# Shaping a minibinder for a ferritin/DPS domain protein

The target is a ferritin/DPS domain-containing protein from Leptolyngbya ectocarpi, possibly just one domain of it. Its binding site is a helical surface of mixed hydrophobic, polar and charged residues.

Target sequence: MNGIKSMSNLSTLINGLIRVLASIVVLRAKVRCFIWSLGVSPKSMLKSLLDGDHHLLDHISDDLAEAINKRGGTIPCHYSQLLKLSSISEEEPSITAPKSVMDQLLADHQQVVRDLDFLIILLQQDNDQPIERLLQNLLERVNSGMLNLNQAISILNIQ

Starting minibinder, 64 residues: DAERRLRRKLRRALAEFFRQIDRRRELNGDDDDDDDAVIALKFNAFIRQFQEENAPLVRRVFGR

Co-folded model of the target and the binder:
């Protein structure tokens, strides 16, 4: 009982965290690519809001990696592996309409929120307070990033 | 109650997922011993399938 249950719970935790980590890595790259594609107005409030979100995602990925390492998990080291594990799909090679890209990025953040919510449910039976606090904190931080994106969308609609 | 029902369904599905991994190892011996990368991919597929099969319940619990 204890050995089988413990291995199943630990594998669920590690693989759930890896799935979220992979998704955050892909999403962070998509946000960065969009920042690069904006071009001629580098000092705009829009760039500042997107930089803020990118930095937030970067810190989230570090916290996820640390949590995986502490529990004996193996961090995927190749982007090809991360892309396969991610719930976030890659964008097309070219970026044409800024609002369409922003809407897609917002939807991608919402997918990460769904992944975190689902992982919380997966782990409730473990009654692991530190992991529960981490996941709730990550959820709050992703939601904060979506606030940055909503502000950026508002700026685009005015311009 | 919807959250309790989702947890029950998920626990049952998770147990079956790991049981199938264990059964494959018993039938095929050492060379069916998946590495961590393969297990992560199988887990990802399991999560997607579970969410698709239980979409109304998942939506009710999370409002999504």
């Amino acid at each position: 009982m204890n050995g089988i249950k413990s291995m199943s719970n630990l594998s669920t935790l590690i693989n759930g965290l890896i799935r979220v980590l992979a998704s955050i890595v892909v999403l962070r790259a998509k946000v960065r690519c969009f920042i690069w594609s904006l071009g001629v107005s580098p000092k705009s409030m829009l760039k500042s809001l997107l930089d803020g979100d990118h930095h937030l995602l970067d810190h989230i990925s570090d916290d996820l990696a640390e949590a995986i390492n502490k529990r004996g998990g193996t961090i995927p080291c190749h982007y090809s592996q991360l892309l396969k594990l991610s719930s976030i799909s890659e964008e097309e090679p070219s970026i044409t309409a800024p609002k369409s890209v922003m809407d897609q990025l917002l939807a991608d953040h919402q997918q990460v929120v769904r992944d975190l919510d689902f992982l919380i449910i997966l782990l409730q039976q473990d009654n692991d307070q530190p992991i529960e606090r981490l996941l709730q904190n990550l959820l709050e931080r992703v939601n904060s990033g979506m606030l940055n994106l909503n502000q950026a969308i508002s700026i685009l609609n005015i311009q | 109650d919807a959250e309790r029902r989702l947890r029950r369904k998920l626990r049952r599905a998770l147990a079956e997922f790991f049981r199938q991994i264990d059964r494959r190892r018993e039938l095929n011996g050492d060379d069916d011993d998946d590495d961590d990368a393969v297990i992560a991919l199988k887990f990802n597929a399991f999560i997607r399938q579970f969410q698709e099969e239980n979409a109304p319940l998942v939506r009710r619990v999370f409002g999504r």

Every structure here, and every gain, loss or tie, is computed rather than measured. Each variant makes one or two swaps in the reference, the best binder design so far.

## 1. L6F and F43M

How would L6F with F43M change the interaction? It is predicted to weaken it. In the reference, L6 in binder helix 1 grazes target I121, while F43 in helix 2 lies against target T12, N15 and G16. The variant cannot be placed reliably, so neither swap can be singled out.

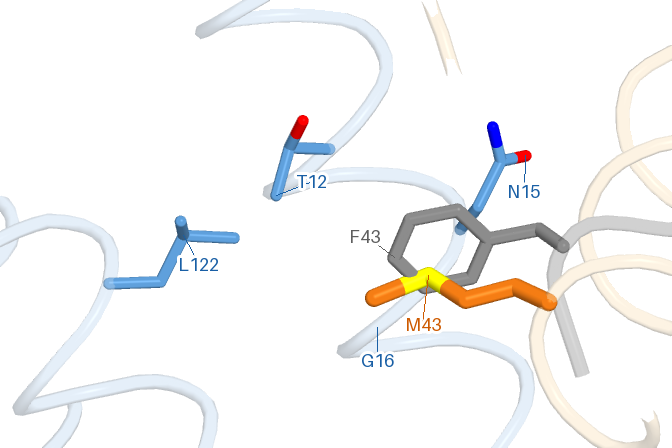
F43M beside target T12, N15, G16 and L122, with the old side chain gray, the new one orange and target residues blue. These views use one predicted model apiece and draw its polar contacts as dashes; the discussion ignores those that don't recur across predictions.

## 2. N44G and F62W

Is the N44G, F62W variant a poorer binder than the reference? Yes, as modelled. In helix 2, N44 meets target R19 and hydrogen-bonds to the target's L85 backbone, while F62 rests on target D117, F118 and I121. No clear pose emerges after the swaps; glycine may loosen the helix, or tryptophan may be too bulky.

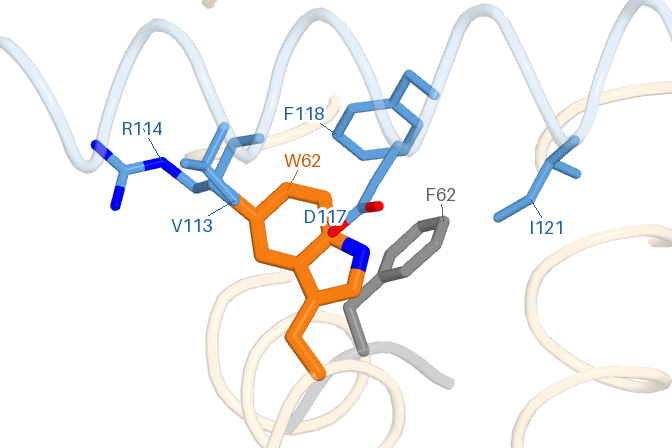
F62W with target V113, R114, D117, F118 and I121.

## 3. F43L

Is F43L positive, negative or null for predicted affinity? Negative, most likely. This helix 2 swap alone leaves the binder's placement uncertain. A flat ring may cover the surface at target T12, N15 and G16 better than branched leucine does.

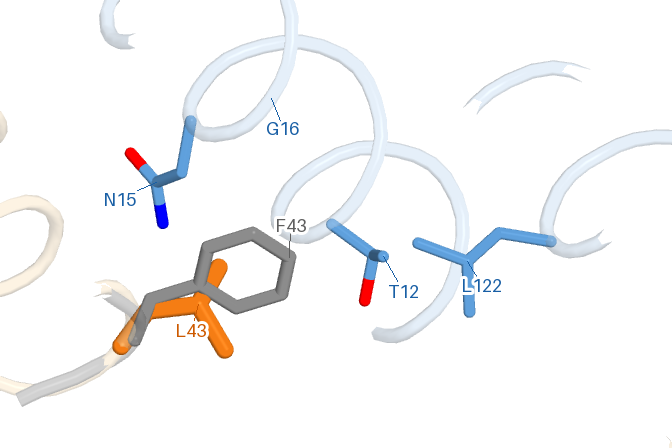
F43L with target T12, N15, G16 and L122.

## 4. L41E and N44Q

Is binding gained or reduced with L41E and N44Q? Reduced, by prediction. In helix 2, L41 leans on target K84 and L85, and N44 bonds to that leucine's backbone. The variant has no dependable pose, perhaps because glutamate spoils a nonpolar contact or glutamine overreaches the hydrogen bond.

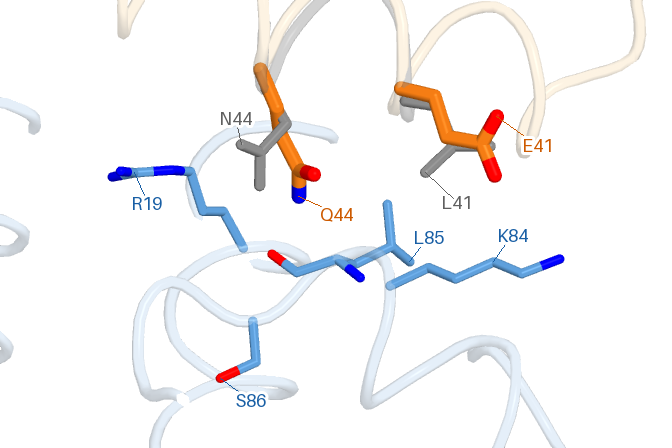
L41E and N44Q laid onto the reference pose, with target R19, K84, L85 and S86.

## 5. F43T and F62E

What would F43T with F62E do to the interaction? It is expected to weaken it. Helix 2 gives up the rings that cover target G16 and F118, and no trustworthy pose remains. Lost packing could be responsible, as could repulsion between the new glutamate and target D117.

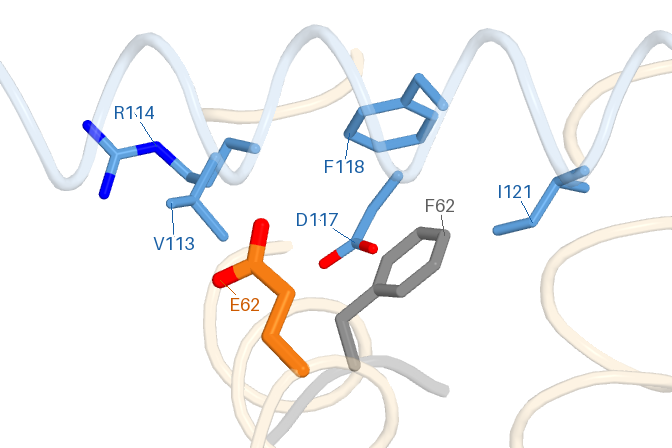
F62E with target V113, R114, D117, F118 and I121.

## 6. E3T and Q51E

Does E3T with Q51E make a poorer binder? No, an equivalent one in the prediction, so neither swap is kept. T3 in helix 1 drops faint contacts with target I121 and Q124. E51 in helix 2 stays against target F118, adding a salt bridge to target R19 and a hydrogen bond to target Q111. The nearby negative charge of target D115 may offset these gains.

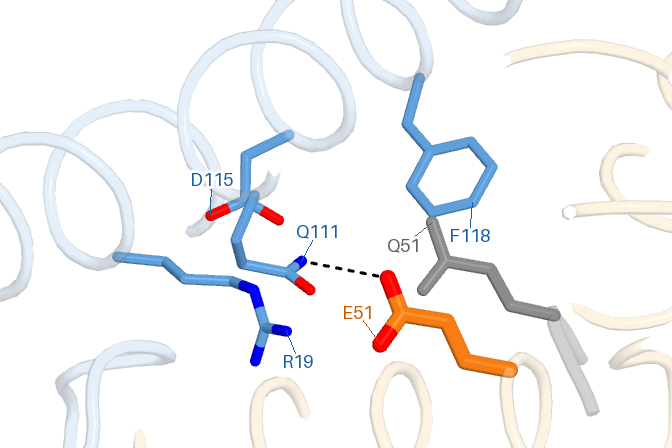
Q51E with target R19, Q111, D115 and F118.

## 7. L10F and N44K

How does L10F with N44K rate for predicted affinity? Negative, most likely. L10 in helix 1 nestles against target F118 and L122, where a ring might crowd. Lysine at 44 in helix 2 would bring positive charge near target R19. Without a reliable pose, both explanations are guesses.

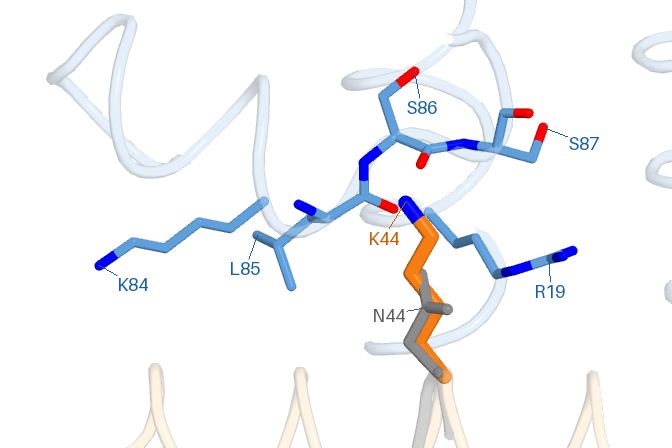
N44K laid onto the reference pose, with target R19, K84, L85, S86 and S87.

## 8. I47T

Is binding gained or reduced with I47T? Neither; computed binding is about the same, and the starting design remains the reference. Threonine touches target R19 and F118 as isoleucine does, suggesting that this helix 2 position tolerates a smaller, more polar residue.

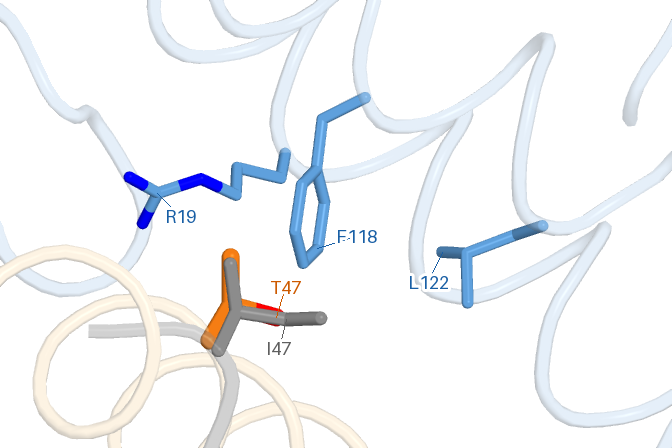
I47T with target R19, F118 and L122.

## 9. E3P and L10N

How would E3P with L10N change the interaction? It would weaken it, as modelled. In helix 1, E3 only brushes the target, but L10 sits on target F118 and L122. Polar asparagine probably suits that patch poorly, and proline might disturb the helix, though the variant's pose is unresolved.

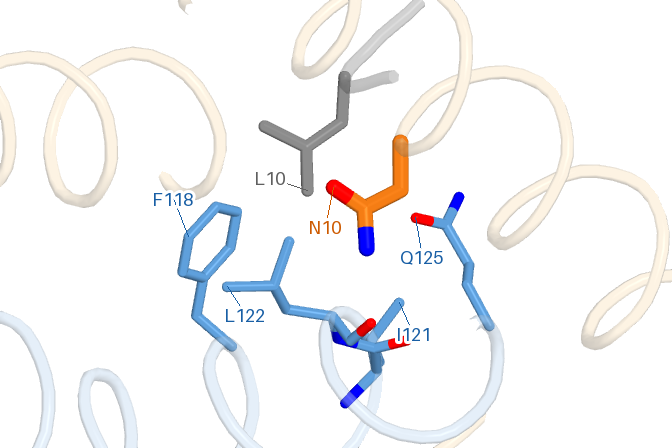
L10N with target F118, I121, L122 and Q125.

## 10. L14K

Is the L14K variant a poorer binder than the reference? No, it is predicted to be far better, and it becomes the reference. In helix 1, leucine contacts target T12 and L122; lysine keeps the first contact and hydrogen-bonds to target N9. This partly polar spot may suit leucine badly, whereas lysine offers a nonpolar stem and a polar tip.

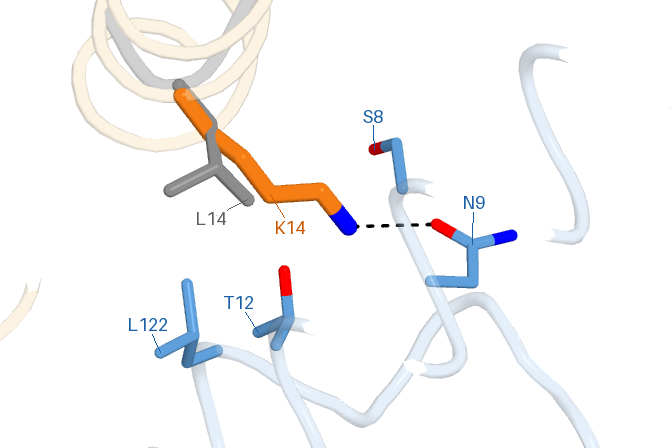
L14K with target S8, N9, T12 and L122.

## 11. F43N and R64W

Is F43N with R64W positive, negative or null for predicted affinity? Strongly negative, most likely. The swaps remove the helix 2 ring lying on target T12, N15 and R19, and the terminal loop's salt bridge to target D117. Either loss could explain why no convincing pose appears.

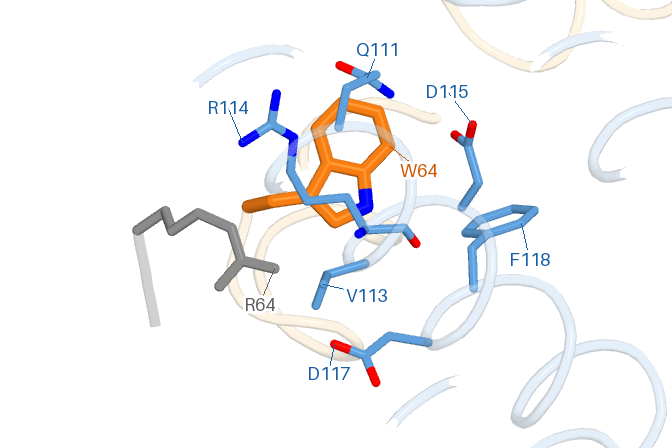
R64W laid onto the reference pose, with target Q111, V113, R114, D115, D117 and F118.

## 12. R7H and F50L

Is binding gained or reduced with R7H and F50L? Greatly reduced, by prediction. R7 in helix 1 touches target I121 and hydrogen-bonds to target Q124, while F50 in helix 2 meets target F118. The variant sits differently, and neither replacement holds a steady contact, perhaps for lack of reach.

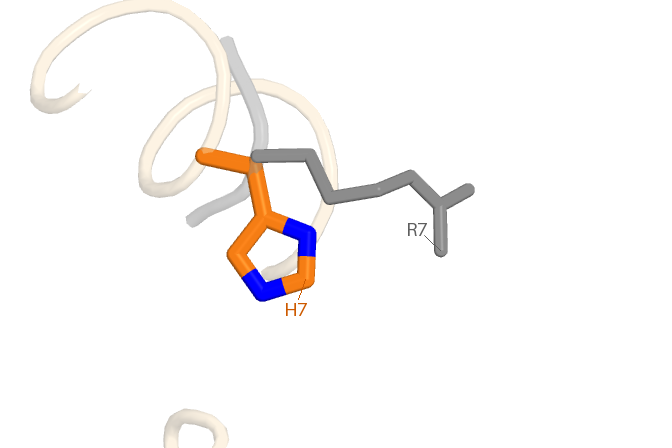
R7H with the old binder laid onto the new pose and no target residue close enough to draw.

## 13. I47M and R48S

How would I47M with R48S change the interaction? It is predicted to strengthen it, and both swaps join the reference. In helix 2, M47 keeps isoleucine's contacts with target R19 and F118. R48 bonds to the target's S86 backbone but puts positive charge beside target R19; serine instead hydrogen-bonds to that arginine. Relief of repulsion is plausible, though neither swap is tested alone.

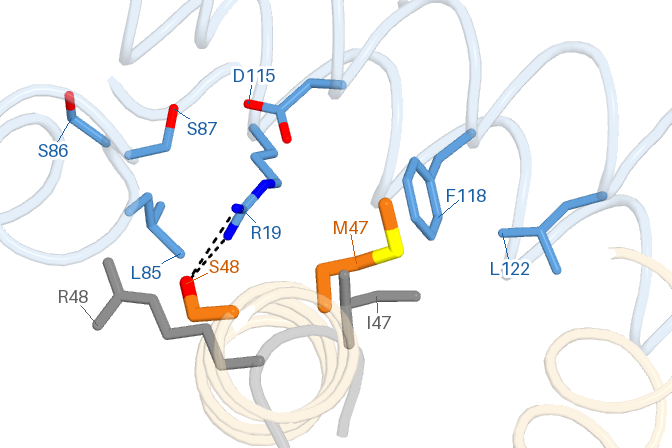
I47M and R48S with target R19, L85, S86, S87, D115, F118 and L122.

## 14. N44S and V58A

Does N44S with V58A make a poorer binder? No, a better one as modelled, and both are carried forward. In helix 2, S44 keeps asparagine's hydrogen bonds to target R19, while its bond to the target backbone moves from K84 to L85. Alanine at 58 touches target F118 as valine does. Smaller side chains may let the helix settle better, but the credit cannot be divided.

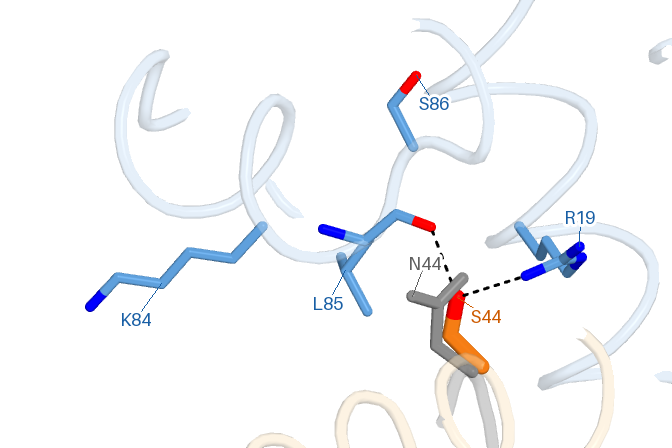
N44S with target R19, K84, L85 and S86.

## 15. L10I and K14P

How does L10I with K14P rate for predicted affinity? Null, most likely, so the reference stands. In helix 1, I10 keeps contact with target I121 and L122 and adds F118. P14 loses the hydrogen bond to target N9 but rests on target T12 and L122. That bond therefore seems dispensable here, possibly because new packing compensates.

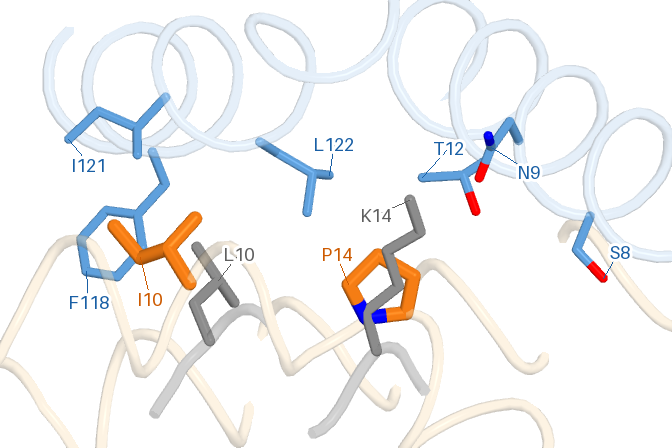
L10I and K14P with target S8, N9, T12, F118, I121 and L122.

## 16. R11Y

Is binding gained or reduced with R11Y? Predicted binding is sharply reduced. R11 in helix 1 only skims target Q125, yet the tyrosine variant cannot be placed with confidence. The contacts do not explain so large a drop.

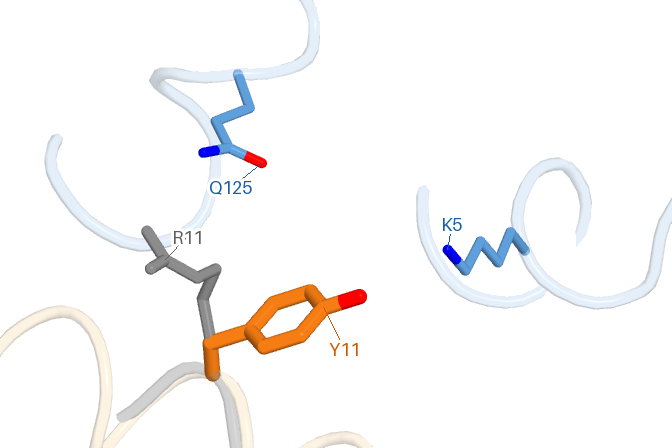
R11Y laid onto the reference pose, with target K5 and Q125.

## 17. D22E

How would D22E change the modelled interaction? It likely wouldn't, and the swap is not kept. D22 in helix 1 scarcely reaches target I4 and glutamate makes no lasting contact, so little seems at stake.

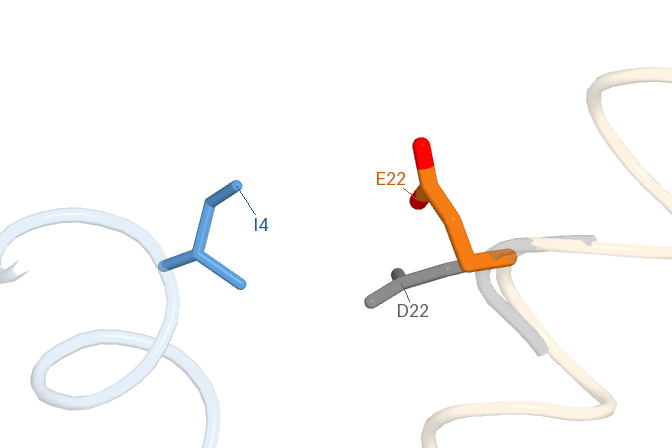
D22E with target I4.

## Which design comes out best?

Variant 14 does, carrying L14K, N44S, I47M, R48S and V58A. It is predicted to bind far better than the starting design, with a confidently modelled interface.

Final sequence: DAERRLRRKLRRAKAEFFRQIDRRRELNGDDDDDDDAVIALKFSAFMSQFQEENAPLARRVFGR

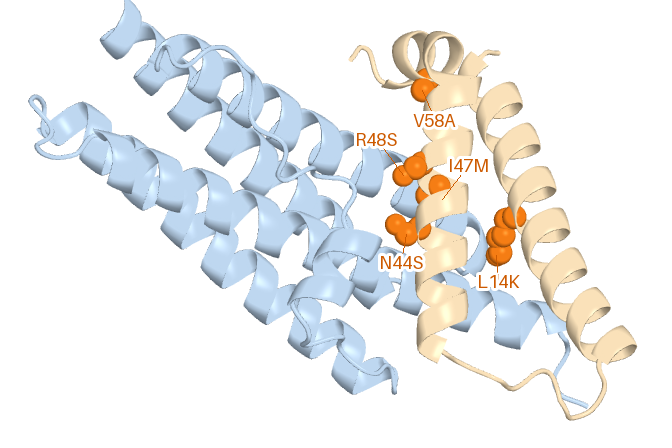
The final complex, with the target pale blue, the binder pale orange and side chains that differ from the start as orange spheres.

## What does this target want from a binder?

The predictions favor hydrophobic cover over target F118, I121 and L122, supplied by binder L6, L10, M47, F50, A58 and F62. They also favor phenylalanine at binder position 43, against target T12 and N15, where even leucine fares worse. Binder F18 extends the packing to target S8 and S11, and binder L41 to target K84 and L85.

Around target R19, the favored design uses small, neutral hydrogen-bonding residues, binder S44 and S48. Lysine is much preferred to leucine at binder position 14. Binder Q51 hydrogen-bonds to target Q111 and D115, and binder R64 pairs with target D117.

The predictions argue against replacing binder F43 or putting tyrosine at 11. Less firmly, since the evidence comes from paired swaps, they discourage positive charge near target R19, a polar or aromatic residue at binder position 10, and giving up binder R7, L41, F50, F62 or R64.